User: The target is D,D-heptose 1,7-bisphosphate phosphatase from Glaciecola sp.

Its sequence, possibly a single domain, is: MSLYMTKRALFLDRDGIINKDYGYVIDASEFVFCEGIFELVKEANQLGLLVIVVTNQSGIARGYYSEEQFLLLSDWMKSQFARQQAIINDVFYCPHHPTHGDSEYTRICDCRKPETGMFISAKKKYAIDLSTSIMVGDKNSDMKAGLNAGIKNNYWLDHSSTIKSMNIVNSNNASIKIIQSLAEVVLSN

The starting minibinder is: NEEKEKKKEEILKMLLKILNQLSEILQEVAERGEKEPTEEELEKMDMLMELMIMVVEQMQEVEKQ

Co-folded model of the target and the binder:
Amino acid sequence: MSLYMTKRALFLDRDGIINKDYGYVIDASEFVFCEGIFELVKEANQLGLLVIVVTNQSGIARGYYSEEQFLLLSDWMKSQFARQQAIINDVFYCPHHPTHGDSEYTRICDCRKPETGMFISAKKKYAIDLSTSIMVGDKNSDMKAGLNAGIKNNYWLDHSSTIKSMNIVNSNNASIKIIQSLAEVVLSN
Amino acid sequence: NEEKEKKKEEILKMLLKILNQLSEILQEVAERGEKEPTEEELEKMDMLMELMIMVVEQMQEVEKQ
């Protein structure tokens, strides 16, 4: 009677989670991997979670780089994980901004975090159960997007390590856990 | 009852932690003599404010029980 075709995912922001956020990072030479990210992705692979990147890329709307440049960087990034025997399964991105730029990318959309469109697209593509999935980000918009998408386990990485670890649970039993390192992300269960 | 009061005490402790963290950020800004928080400090304050909203909602839910 029940269909168990659904999968769990580890959703990752890119800037600040995978790579250090130097602002509008587009060249491989600027792409510095964050400590612990290869280990986290490898652990997710071993546990059978899909690893899905969800990233706002308003640099495209602003005209700082093209969609094609972003896609080339994304392919390079995935190849670097593959060299570490770790797999990024897919990359979802929002090229839009509601006000910046003067192109087809300058618009209100449903994919720019804190909107949930990238999560919904990933769910549809891979049959993901969002409620058993995990989100890791370093911005308020990441946490809002995860909560609004129905993700129950959300991690906020405090790069400065100045905010004490806390676990806050809302009325829908969704959590935000404040962490100081990616090693604190719990993927089991 | 006793379970309800214990939950309220835990929620209040979380709220106090969040308020203390906000106060520490504001004190650091003031001590630097700068007029504006940095982008990182603004992002932290935004996140702490969202966490406070969640904690208040949690308290309201406990009050209904």

What is the site like?

Advisor: It combines a helix carrying N140 and K144, strands bearing hydrophobic W156, I168 and I176, and polar loop residues such as D158 and T162. The 65-residue binder meets it mainly with its second helix. Residues numbered 138 and above are always the target's, and lower numbers the binder's. All structures and binding effects here are computed, not measured.

User: The first candidate is M47→F + L51→F, in the second helix. M47 touches N140, M143, W156 and I176, while L51 meets I168, I176 and I178. What happens?

Advisor: The pair is predicted to impair binding. No reliable bound arrangement emerges, perhaps because two rigid rings crowd the middle of the interface.

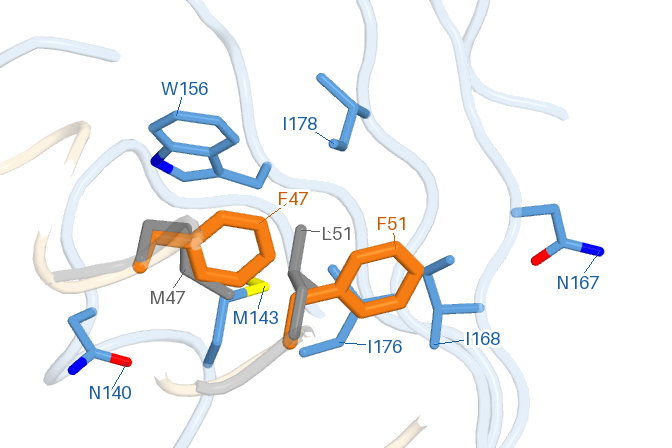
M47→F + L51→F overlaid on the earlier pose near W156, I168 and I176, with old side chains gray, new ones orange and target residues blue. Only one of the repeated predictions is pictured each time, with dashes for its possible hydrogen bonds; the text goes by what most predictions agree on, which may be fewer bonds.

User: What about E43→D + E50→R? E43 lies against K139 and hydrogen-bonds to the N140 backbone, and E50 touches K144.

Advisor: This candidate comes out behind in the prediction, with its placement uncertain. Arginine could repel the positive K144, but the two mutations' effects cannot be separated.

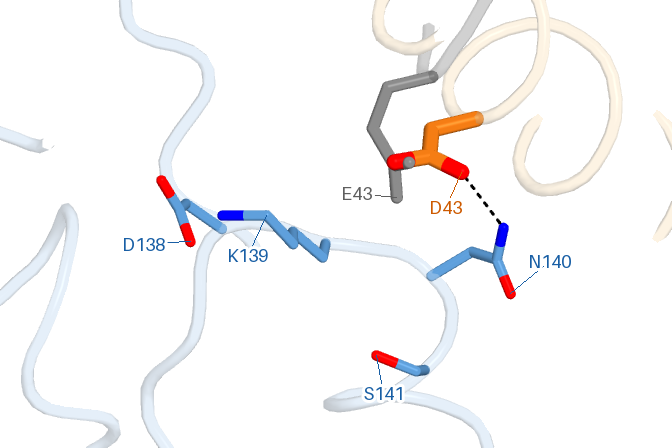
E43→D beside the target's K139 and N140.

User: And M47→Y + Q58→R? M47 reaches W156 and its neighbors, whereas Q58 only grazes V169.

Advisor: Expect a far weaker binder, again without a dependable pose. Both candidates with a ring at 47 lose, which suggests limited room, though each carries another mutation.

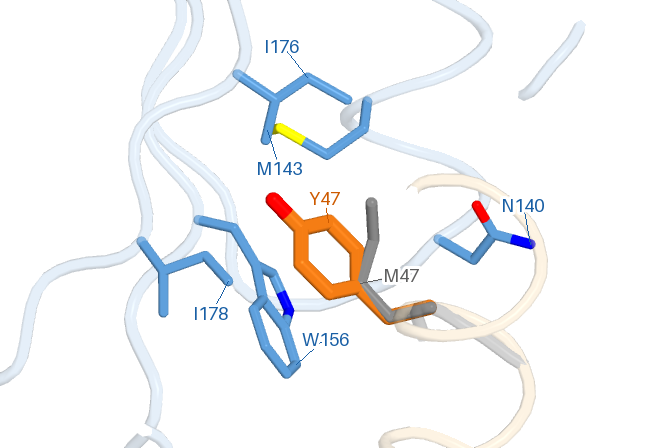
M47→Y overlaid on the earlier pose near M143, W156 and I176.

User: How does Q21→N + E50→L fare? Q21, in the first helix, rests against I163, and E50 against K144.

Advisor: It is predicted to strengthen binding and becomes the working design. L50 touches K144 and now I176, while N21 only brushes T162 and I163. D46 gains a backbone hydrogen bond to N140, M14 shifts from I168 to M166, and I18 loses M166. Leucine plausibly extends the hydrophobic contact, although neither mutation is tested alone.

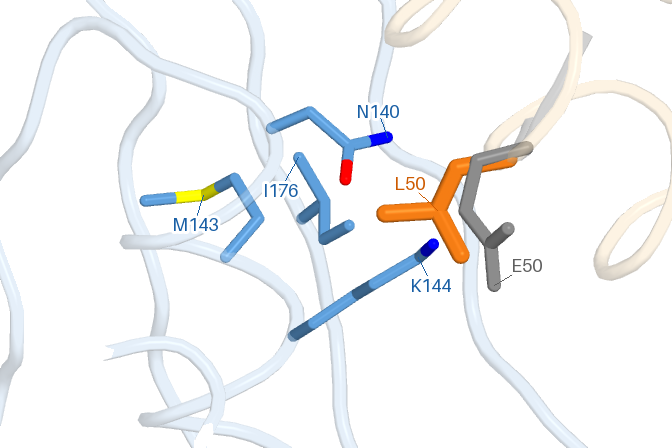
E50→L near the target's K144 and I176.

User: Next is N21→M + E57→T. N21 lightly touches T162 and I163, and E57 skims N170 and S171.

Advisor: These mutations are predicted to weaken binding. M21 settles against I163, M14 regains I168 and I18 regains M166, while T57 has no lasting contact. The contacts do not readily explain the loss.

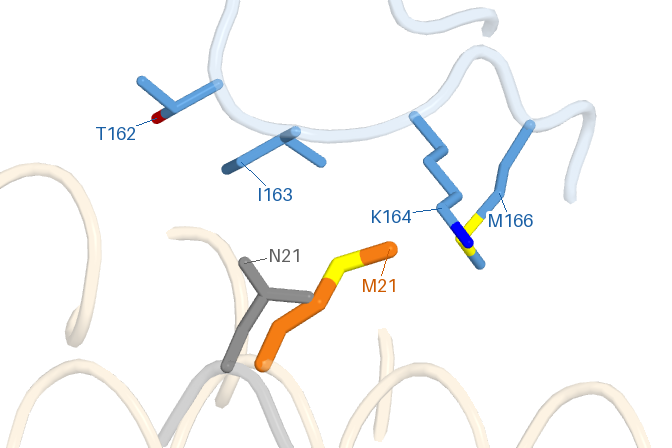
N21→M near the target's T162 and I163.

User: What of L51→F + Q58→M? L51 sits against I168, I176 and I178, and Q58 now against V169.

Advisor: The prediction puts it behind the working design. F51 adds W156 and M58 moves to I168, but K44 loses I163. The ring may reach farther while disturbing the surrounding fit.

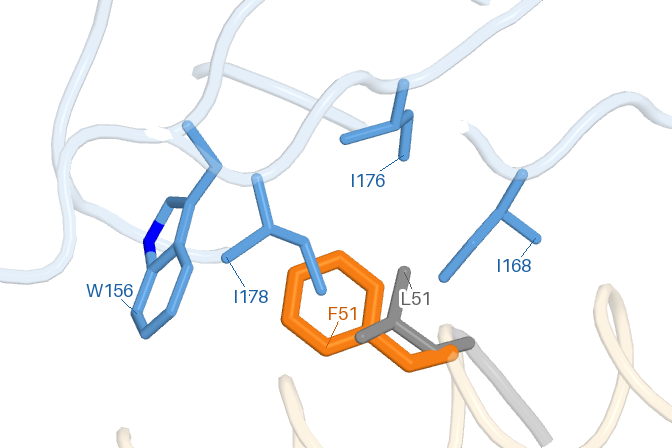
L51→F among the target's W156, I168, I176 and I178.

User: Suppose M47→V is made alone, replacing the methionine that touches N140, M143, W156 and I176?

Advisor: That is predicted to improve binding, so it joins the working design. Valine keeps only N140 and W156. M14 returns from M166 to I168, D46 loses its backbone hydrogen bond, and E40 approaches the similarly charged D158. These contacts offer no obvious gain, but a compact side chain may let the helix seat more comfortably.

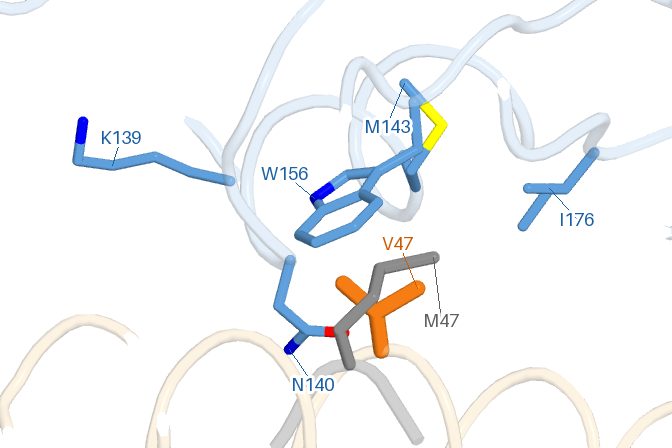
M47→V near the target's N140 and W156.

User: What does E43→I do to the glutamate's contact with K139 and hydrogen bond to the N140 backbone?

Advisor: The candidate is expected to be a weaker binder. Isoleucine only skims D138, K139 and W156, and its side chain cannot hydrogen-bond. D46 recovers its backbone bond to N140, apparently without compensating.

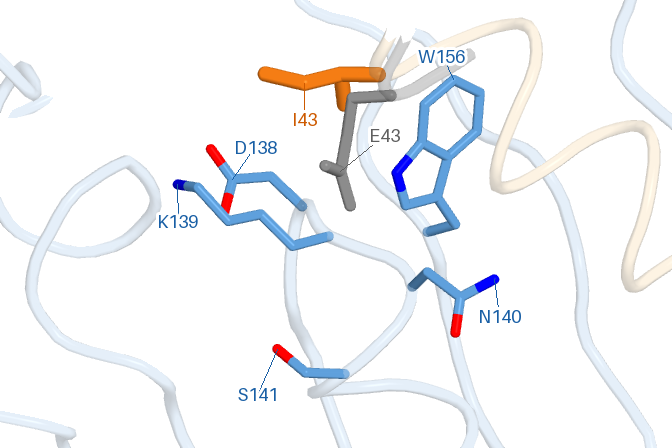
E43→I near the target's D138, K139 and N140.

User: And M54→P? This second-helix methionine lies across I168, V169, N170 and I176.

Advisor: Proline comes out behind in the prediction. It retains I168 and N170 but loses V169 and I176. Besides being shorter, it lacks the backbone NH needed for helical hydrogen bonding and may distort the helix.

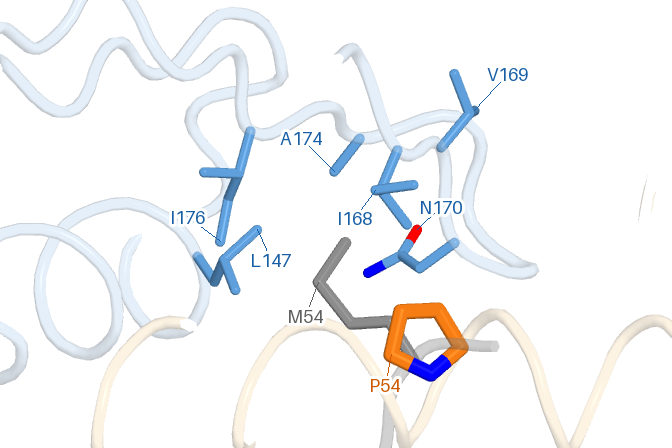
M54→P near the target's I168, N170 and I176.

User: How about E43→T, at the glutamate that meets K139 and the N140 backbone?

Advisor: Threonine is predicted to impair binding. Like isoleucine, it merely brushes D138, K139 and W156 and loses the hydrogen bond, while D46 regains its own. A hydroxyl seems a poor substitute for a carboxylate, which can accept that bond and complement the nearby lysine.

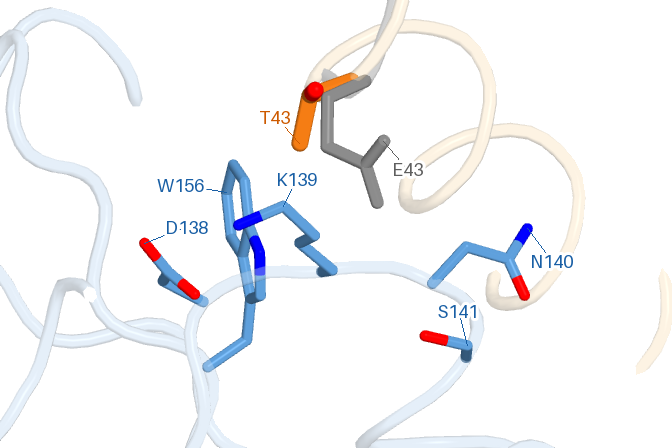
E43→T near the target's K139, N140 and W156.

User: What about L51→F by itself? The leucine currently contacts M166, I168, I176 and I178.

Advisor: It is predicted to weaken binding. The ring keeps the isoleucines but loses M166, and the design falls behind even though E40 no longer sits close to D158. With this mutation isolated, leucine's shape appears the better match.

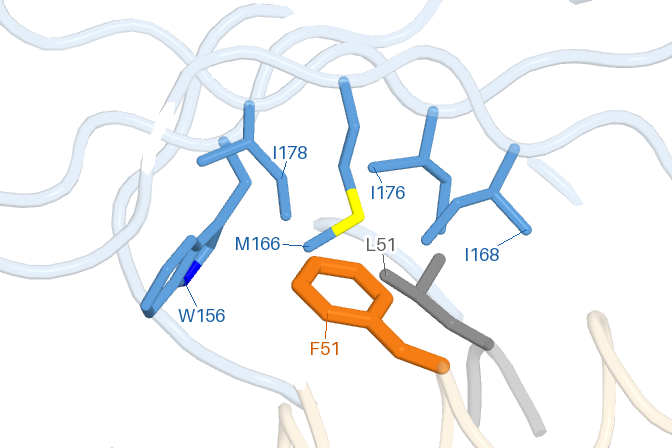
L51→F near the target's M166, I168, I176 and I178.

User: Consider M54→Y + E61→L. M54 covers I168, V169, N170 and I176, and E61, farther along the helix, touches S171.

Advisor: This pair comes out far behind in the prediction. Y54 keeps N170 and I176 and reaches L147, but gives up I168 and V169. L61 still touches S171. Leaving that stretch of strand may be costly, as may putting leucine beside a polar loop.

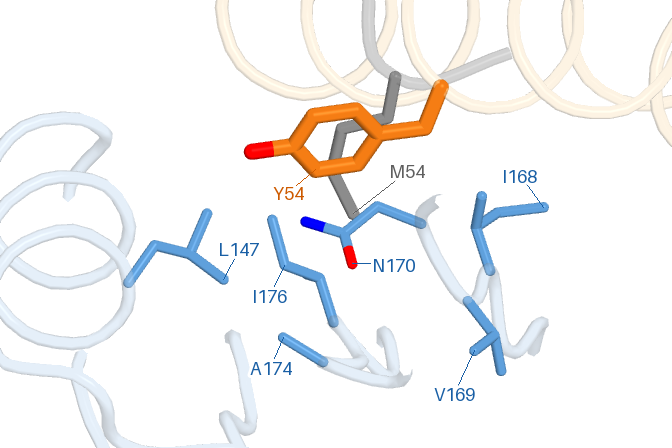
M54→Y near the target's L147, I168, N170 and I176.

User: And L50→A + M54→G? L50 meets M143, K144 and I176, while M54 spans I168 through N170 and I176.

Advisor: A much weaker binder is expected, and no trustworthy pose appears. Together the mutations strip away substantial hydrophobic surface, and glycine may also loosen the helix.

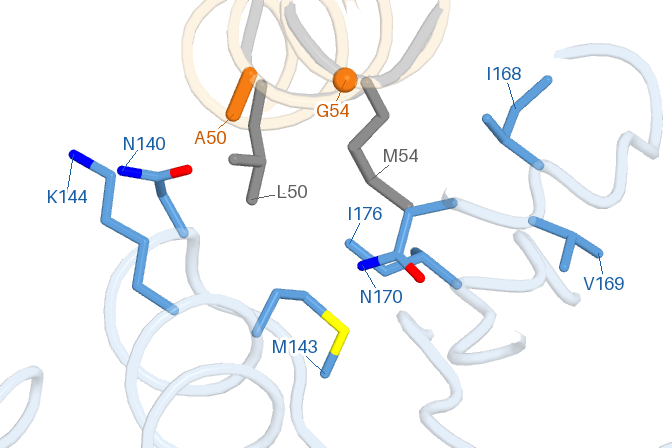
L50→A + M54→G overlaid on the earlier pose near K144, I168 and I176.

User: What happens with V47→T + L51→M? V47 touches N140 and W156, and L51 touches M166, I168, I176 and I178.

Advisor: The prediction places it behind. T47 keeps W156 but loses N140, M51 retains leucine's partners, and M54 adds S175. A hydroxyl beside tryptophan or methionine's greater flexibility could be responsible.

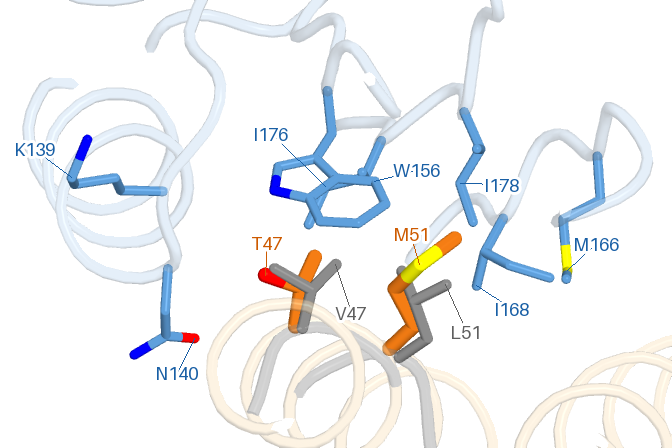
V47→T + L51→M near the target's N140, W156, I168 and I176.

User: How about E43→D + K44→R? E43 meets K139 and the N140 backbone. K44 lies against W156 and I163 and hydrogen-bonds to S160 and T162.

Advisor: This candidate is predicted to strengthen binding and becomes the working design. D43 preserves glutamate's interactions. R44 loses I163 but keeps W156 and both hydrogen bonds, and adds a salt bridge to D158, whose close approach to E40 disappears. N21 now hydrogen-bonds to T162, L51 gains W156, L50 loses K144, and M14 switches from I168 to M166. Better charge pairing is a likely reason, though the credit cannot be assigned to either mutation alone.

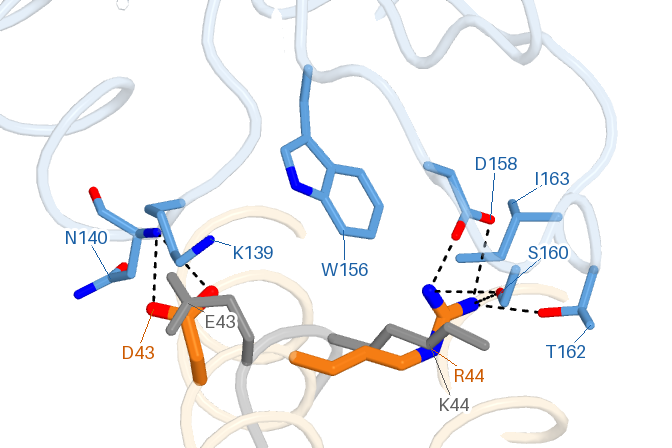
E43→D + K44→R near the target's K139, N140, W156, D158, S160 and T162.

User: And N1→S + D46→N? N1, at the binder's tip, makes no stable contact, and D46 rests against N140.

Advisor: Predicted binding is essentially unchanged, so the working design stays as it is. S1 remains free and N46 still touches N140, suggesting that this contact does not need a charge.

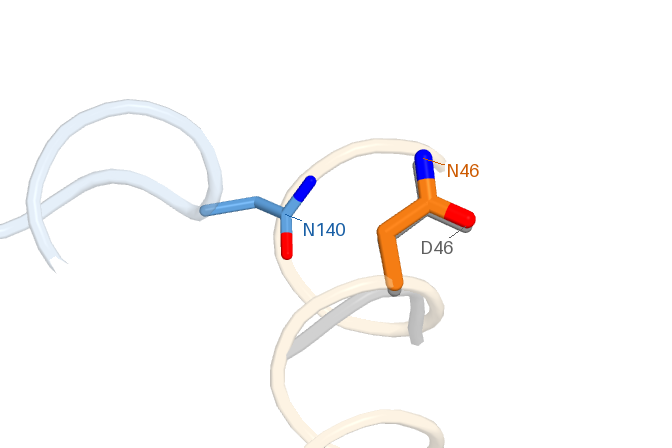
D46→N beside the target's N140.

User: Which design is best overall?

Advisor: The one carrying Q21→N + E43→D + K44→R + M47→V + E50→L. It is expected to be a far stronger binder than the start, and its interface is modelled with confidence.

Its sequence is: NEEKEKKKEEILKMLLKILNNLSEILQEVAERGEKEPTEEELDRMDVLMLLMIMVVEQMQEVEKQ

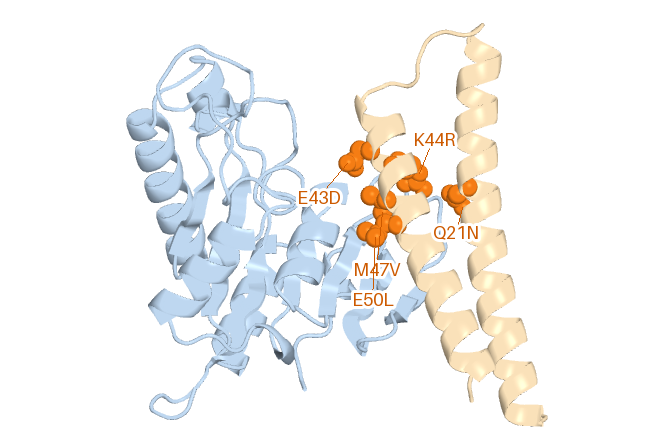
The final complex, with the target pale blue, the binder pale orange and side chains that differ from the start as orange spheres.

User: So what does this target want from a binder?

Advisor: The predictions favor a hydrophobic helix face with a polar end. At its center are compact valine at 47 beside W156, leucine at 50 against L147 and I176, leucine at 51 against W156 and the strand isoleucines, and methionine at 54 across I168 through N170 and I176. V55 adds contact with I168.

At the polar end, they favor an acidic residue at 43 for K139 and the N140 backbone, and a positive hydrogen-bond donor at 44 for D158, S160 and T162, with aspartate and arginine the best pairing tried. The first helix contributes M14 and K17 against M166, and N21 bonded to T162.

The predictions argue against isoleucine or threonine at 43, phenylalanine at 51 and proline at 54. On evidence from paired mutations only, they also discourage rings at 47 or 54, arginine at 50, and trimming both 50 and 54 to tiny residues.